The target is a bacterial RidA family protein.

Target sequence: MAKQTKSTQVNGQVKYINPDGLPKNPAFTNVVTVTGPVKTIYIGGQDAVDASGAIVGKGNLRIQTEQILKNILAALAAAGAGPEHVVKWNIYVLQGQSVQEGFEAFQHVWGNRPNPPVISVVFVAGLGNPDFLAEIDAIAVVPE

Starting minibinder sequence: GYDEELDRFLSLNRLHSFFAAVFAGHPANENPVYKRLLSIGQRAQALVDAGEERSPEARGLVREYLAHAEKHEDELRAVFKELDDSLKQ

Computed backbone of the complex, before any changes:
Amino acid sequence: MAKQTKSTQVNGQVKYINPDGLPKNPAFTNVVTVTGPVKTIYIGGQDAVDASGAIVGKGNLRIQTEQILKNILAALAAAGAGPEHVVKWNIYVLQGQSVQEGFEAFQHVWGNRPNPPVISVVFVAGLGNPDFLAEIDAIAVVPE
Amino acid sequence: GYDEELDRFLSLNRLHSFFAAVFAGHPANENPVYKRLLSIGQRAQALVDAGEERSPEARGLVREYLAHAEKHEDELRAVFKELDDSLKQ
């Protein structure tokens, strides 16, 4: 059957897969598949700026991470989504910053959600503004 | 109660497991206290992933993990600092 009517089609599905051939890690999922009808949300790179455009937390990765995640939550809400809909994190951290400080700040805001997204963490030589210590973008999906 | 212990386990195990991946191959990862923490954590996490986090086995492993972390807090903190400092060059 090449096609069925919309009324018989299952809603979009998001599956979290950790294949036997890759190491398991509770901080992330190795593979996420998205099939069928979904709303796909691309959240552009967020930096530590408040609603006025002012940089918050200069020199302080913890404060910057908290503001970045606040901005991501606002972007999700604007798209009709919540934190549970994030399927991918792309995290860029200025080289020399503490991994512990960044992770602890992230976890403080985001919590211990089941089904962690896929993740890339990259240490970079610089970001778009010399005061930015980190930048995060995300992909979220909402099954329809 | 156990809900608080489980939440603390999940937070710590995610942090320590993430560090083990980021710093794979670093000599500090060979510290026996740290390796045991990761080993207990992996066993407990497997039960959590299977939906068995409230089983007697899972409860025992979660409490063993937290007790090991508390007993060796200073040594684990030193290992963690050594790993983290290796990226601050």

All structures here are computed rather than measured, as is every judgment that a mutation helps, harms or preserves binding.

## Variant 1: R14Y/L15I

R14Y/L15I versus the starting design, the first baseline: a large predicted advantage to the baseline. In the binder's first helix, Arg14 hydrogen-bonds to the backbone of target loop residues Pro26 and Arg113. Tyr14 still lies against target Pro26 and Asn112 but makes neither bond, and binder Asp7 loses its bonds to Asn112. Ile15 keeps the leucine's contact with target Phe103 and adds Gln107. A rigid ring may fit poorly between these loops, though the two mutations cannot be judged separately.

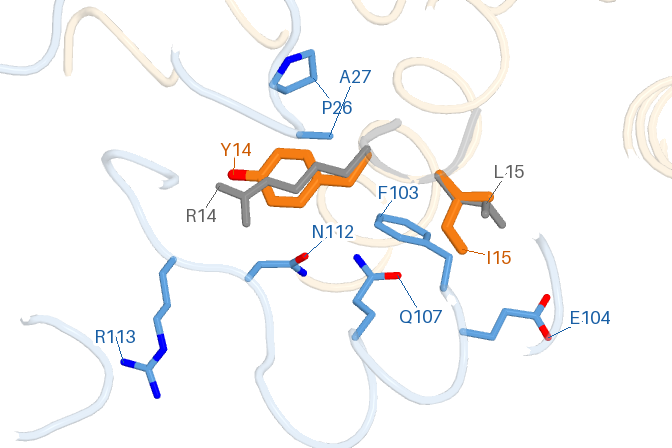
R14Y/L15I, with old side chains in gray, new ones in orange and target residues, including Pro26, Phe103, Asn112 and Arg113, in blue. Each close-up shows one of several predicted models, with close polar atoms joined by dashes; a bond that most other predictions lack is treated as absent in the text.

## Variant 2: F80M

According to the calculations, F80M appears to boost binding. Position 80, in the binder's third helix, rests against target Gln100 whether it holds phenylalanine or methionine. The flexible methionine may settle more easily against the target helix, but the contacts themselves do not explain the gain. F80M joins the baseline.

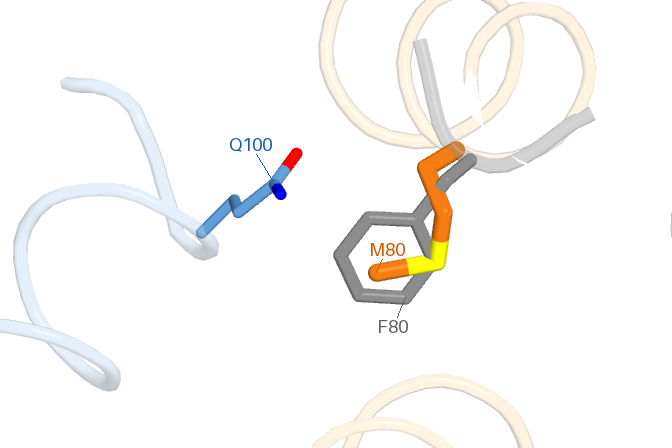
F80M beside target Gln100.

## Variant 3: R14D/F18V

With R14D/F18V installed, the design is predicted to be an inferior binder to the baseline. Phe18, in the binder's first helix, spans a hydrophobic patch formed by target Ala27, Val99, Phe103 and Val121; the smaller valine reaches only Phe103. Binder Asp14 touches target Pro26 and Phe103 but gives up the arginine's hydrogen bonds and its contacts with Ala27 and Asn112. Both mutations shrink the interface, and either could account for the loss.

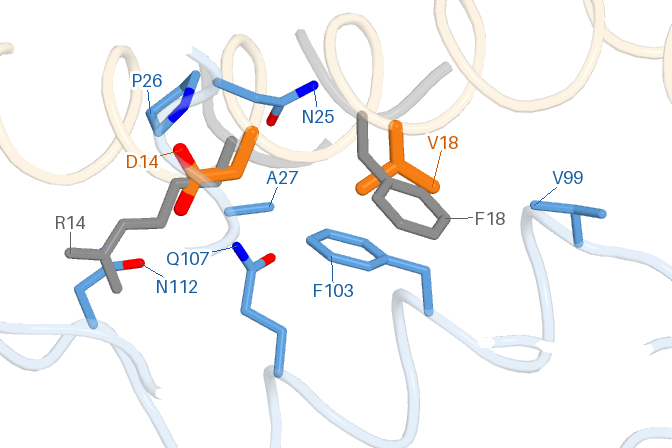
R14D/F18V among target residues including Pro26, Ala27, Val99 and Phe103.

## Variant 4: D84P/L87P

Owing to D84P/L87P, the modelled complex weakens greatly. Asp84, in the binder's third helix, hydrogen-bonds to target Ser98 and the backbone of Val99, whereas Pro84 makes no lasting contact. Binder Pro87 retains the leucine's contacts with target Gln95 and Phe123, and new hydrogen bonds from binder Asp85 and Ser86 fail to compensate. Proline lacks the amide hydrogen that a helix relies on, so local distortion may add to the cost of losing the carboxylate.

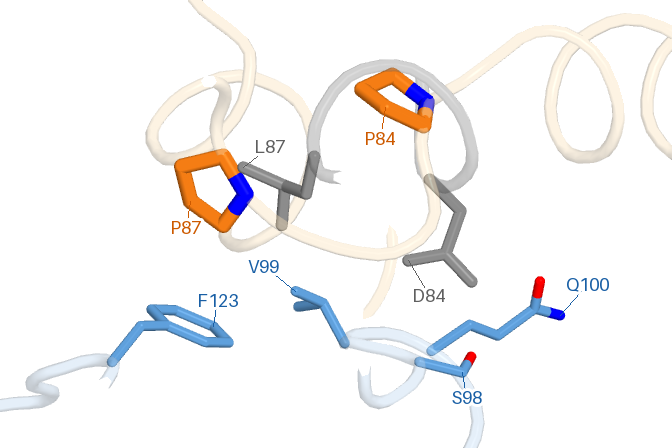
D84P/L87P with target Ser98, Val99, Gln100 and Phe123.

## Variant 5: F18H

Carrying F18H, the binder is severely impaired in predicted binding relative to the baseline. Histidine keeps contact with target Phe103 but loses Ala27, Val99 and Val121. This single mutation isolates the importance of position 18. Aromatic character is apparently not enough: the smaller, polar imidazole is probably a poor partner for a patch made of hydrocarbon side chains.

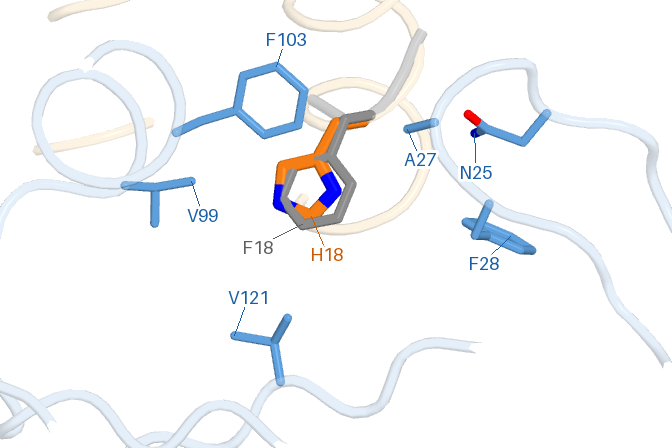
F18H with target residues including Ala27, Val99, Phe103 and Val121.

## Variant 6: D84S

Between D84S and the baseline, the computed advantage goes to the baseline. Serine only grazes target Gln100, and the hydrogen bonds to Ser98 and Val99 disappear. Binder Phe18 and Phe23 also lose touch with target Val99. The aspartate sits at the start of a target helix, where exposed backbone amides welcome a carboxylate, and it may help hold the nearby hydrophobic contacts in register.

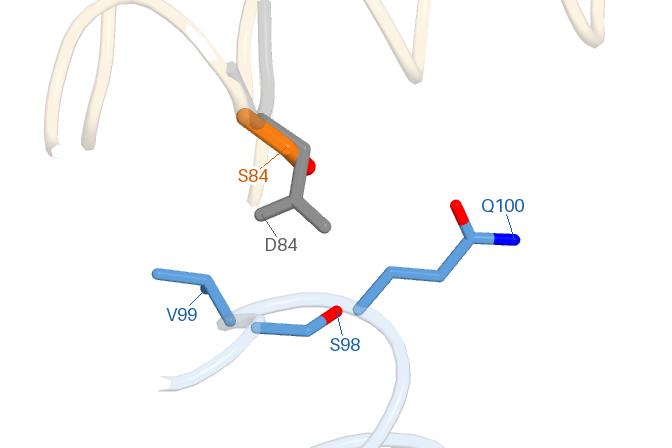
D84S beside target Ser98, Val99 and Gln100.

## Variant 7: F19M/L83M

In the predictions, F19M/L83M appears to strengthen binding. Met19, in the binder's first helix, meets target Val99 and Gln100 just as the phenylalanine does, while position 83 in the third helix has no persistent target contact with either side chain. The gains lie nearby: binder Leu15 now reaches target Gln100, and binder Val22 reaches target Val99 and Phe123. Added flexibility may let the first helix seat more closely, although neither methionine can be credited alone. Both join F80M in the baseline.

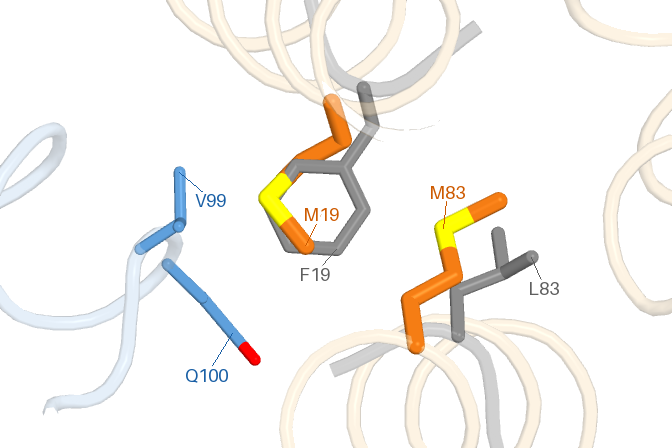
F19M/L83M with target Val99 and Gln100.

## Variant 8: E5L/S17A

With E5L/S17A in place, the design is expected to bind about as well as the baseline. Position 5 of the binder's first helix stays out of the interface. Binder Ala17, like the serine, lies against target Pro26 and hydrogen-bonds to Asn25 through its own backbone, which suggests that the hydroxyl is dispensable. Neither mutation is carried forward.

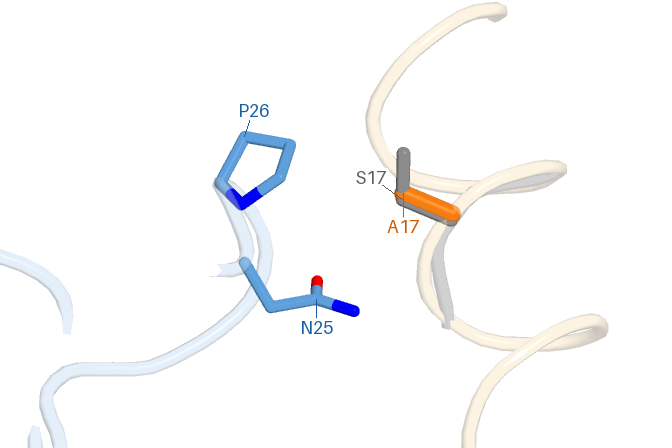
S17A beside target Asn25 and Pro26.

## Variant 9: L15M/F18V

As a result of L15M/F18V, the complex is predicted to weaken sharply. Binder Met15 keeps target Gln100 and Phe103 but loses Glu104. Binder Val18 again touches only Phe103, letting go of target Ala27, Val99 and Val121. Since F18H loses the same contacts, the valine is a likely contributor, but a cost from Met15 cannot be excluded.

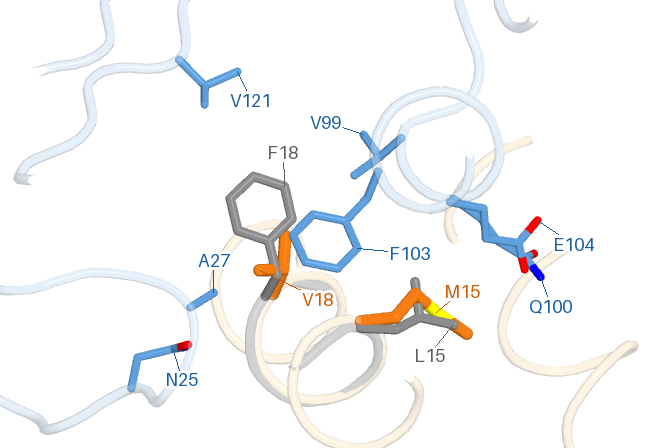
L15M/F18V with target residues including Ala27, Val99, Phe103, Glu104 and Val121.

## Variant 10: R14F/F23I

Bearing R14F/F23I, the binder falls far below the baseline in computed binding. Phe14 contacts target Pro26, Phe103 and Asn112, but its ring has no donor to replace the arginine's hydrogen bonds. As in the tyrosine variant, binder Asp7 loses its bonds to target Asn112. Farther along the first helix, Ile23 gives up the phenylalanine's contact with target Val99. The damage may arise at either site.

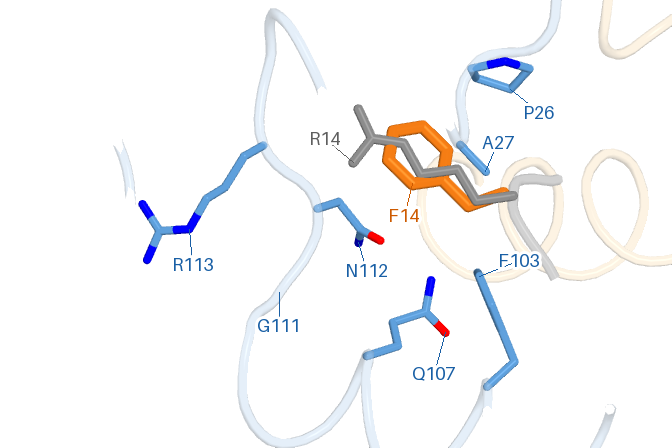
R14F among target residues including Pro26, Phe103, Asn112 and Arg113.

## Variant 11: R14W/F23M

R14W/F23M versus the baseline: a wide predicted margin for the baseline. Trp14 leaves target Pro26, Asn112 and Arg113, lying instead against Ala27, Phe103, Phe106 and Gln107. Binder Met23 has no stable target contact, and binder Phe18 loses target Val99. Several new hydrophobic contacts form elsewhere without rescuing the design. The bulky indole may displace the first helix, though its effect is not separated from that of F23M.

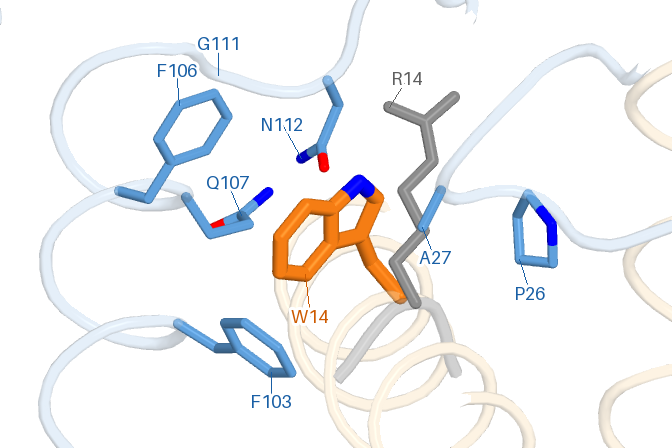
R14W with target residues including Ala27, Phe103, Phe106 and Gln107.

## Variant 12: D7G/L87F

By the calculations, D7G/L87F appears to compromise binding. Gly7, in the binder's first helix, keeps a backbone hydrogen bond to target Asn112 but loses the side-chain bond. Binder Phe87 holds on to target Phe123 and adds Val99, while dropping the backbone bond to Gln95. Glycine may loosen its helix, or the larger ring may shift the binder's tail; this pair cannot distinguish the two.

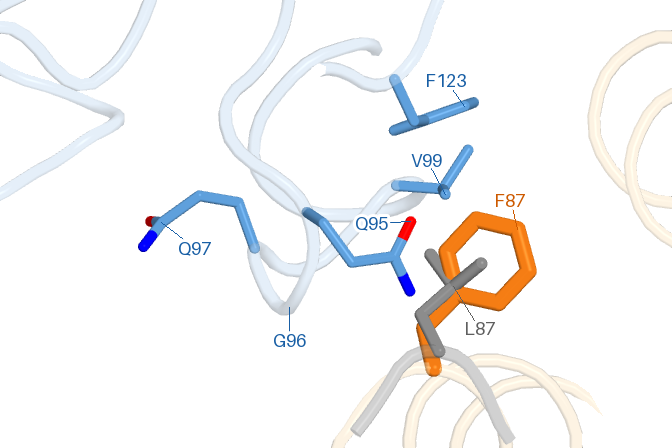
L87F with target residues including Gln95, Val99 and Phe123.

## Variant 13: R14D/K88S

With R14D/K88S installed, the design is modelled as a poorer binder than the baseline. Asp14 again keeps only target Pro26 and Phe103, and Ser88, near the binder's C-terminus, merely brushes the lysine's partner, target Gly96. A negative charge plausibly sits badly near the backbone carbonyls that accept hydrogen bonds from arginine, but the shorter side chain at 88 may also contribute.

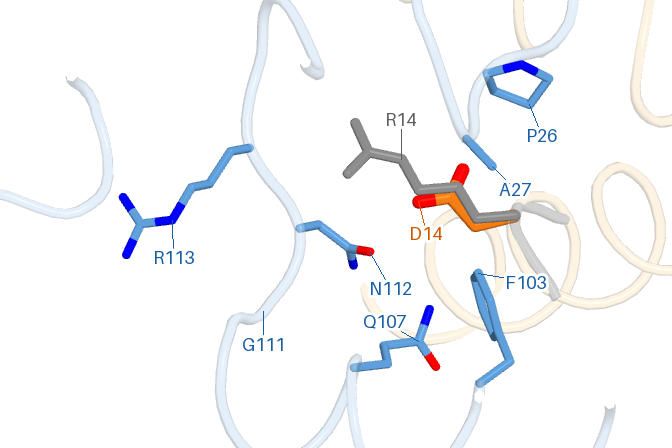
R14D among target residues including Pro26, Ala27, Phe103 and Arg113.

## Variant 14: D84E

Owing to D84E, the complex is expected to weaken. Glutamate preserves the charge and the hydrogen bonds to target Ser98 and the backbone of Val99 and Gln100. Binder Val22 and Leu87, however, both lose target Phe123. Making the same bonds with one more methylene probably nudges the binder out of position, so length seems to matter here along with chemistry.

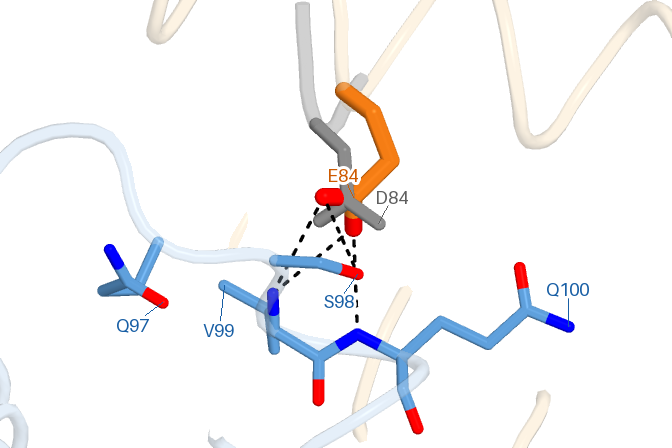
D84E beside target Gln97, Ser98, Val99 and Gln100.

## Variant 15: R14N

Carrying R14N, the binder is essentially unchanged in predicted binding, and the baseline stands. Asn14 loses the bonds to the backbone of target Pro26 and Arg113, but still touches Pro26 and Phe103 and forms a hydrogen bond to Asn112. Binder Asp7 loses its bonds to Asn112, while the backbone of binder Ser11 gains one to target Gln107. The arginine's particular bonds thus seem replaceable when a compact, neutral amide supplies another.

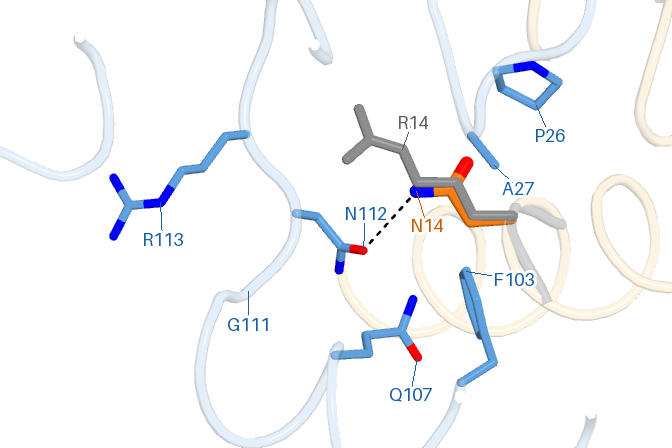
R14N with target residues including Pro26, Phe103, Gln107 and Asn112.

## Variant 16: D7Q

D7Q versus the baseline: a predicted tie. Glutamine reproduces both the backbone and the side-chain hydrogen bond to target Asn112, suggesting that this contact does not need a negative charge. The baseline keeps Asp7.

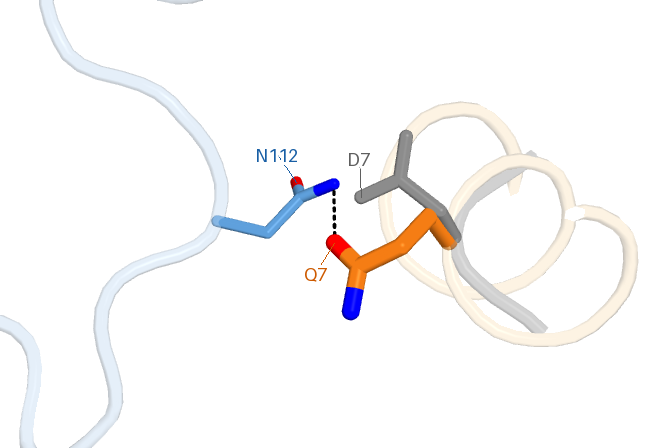
D7Q beside target Asn112.

## Variant 17: L15Y/S17L

According to the modelling, L15Y/S17L appears to compromise binding severely. Tyr15 keeps target Gln100 and Phe103 but loses Glu104, while Leu17 retains the serine's contacts with target Asn25 and Pro26. The losses spread: binder Arg14 parts from target Asn112, and binder Met19 and Met80 from target Gln100. Added bulk at one or both positions may wedge the surfaces apart.

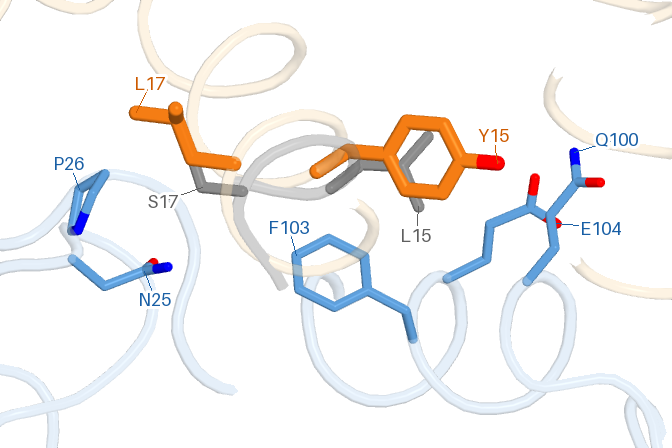
L15Y/S17L with target Asn25, Pro26, Gln100, Phe103 and Glu104.

## The final design

The best design is variant 7, which carries F19M/F80M/L83M. It is predicted to bind far better than the starting design, and its interface is modelled with confidence.

Final sequence: GYDEELDRFLSLNRLHSFMAAVFAGHPANENPVYKRLLSIGQRAQALVDAGEERSPEARGLVREYLAHAEKHEDELRAVMKEMDDSLKQ

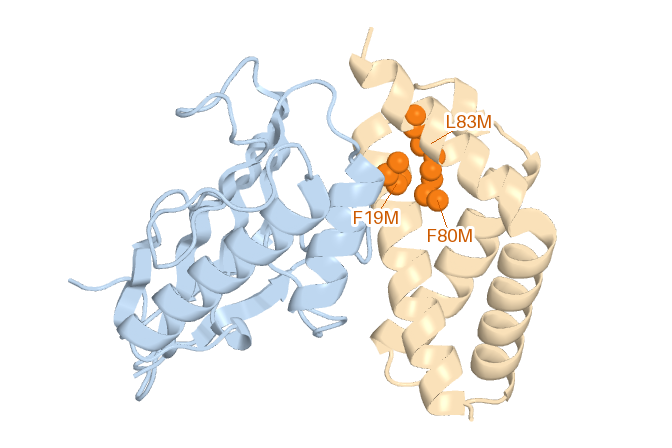
The final complex, with the target in pale blue, the binder in pale orange and the side chains changed by F19M/F80M/L83M as orange spheres.

## What the target wants

The predictions favor a hydrophobic center flanked by hydrogen bonds. At the center, binder Phe18 covers target Ala27, Val99, Phe103 and Val121, which neither histidine nor valine manages. Binder Leu15, Val22, Phe23 and Leu87 extend the packing over the target helix and Phe123. Methionine is favored at binder position 80, and at 19 and 83 as a pair.

On one flank, binder position 84 prefers aspartate to serine or glutamate for bonding to target Ser98 and the backbone of Val99 and Gln100. On the other, binder position 14 does best with a polar hydrogen-bond donor, arginine or asparagine, and position 7 accepts aspartate or glutamine opposite target Asn112.

The predictions disfavor designs with an aromatic ring or aspartate at binder position 14, prolines at 84 and 87, or extra bulk at 15 and 17, although these warnings all rest on paired mutations.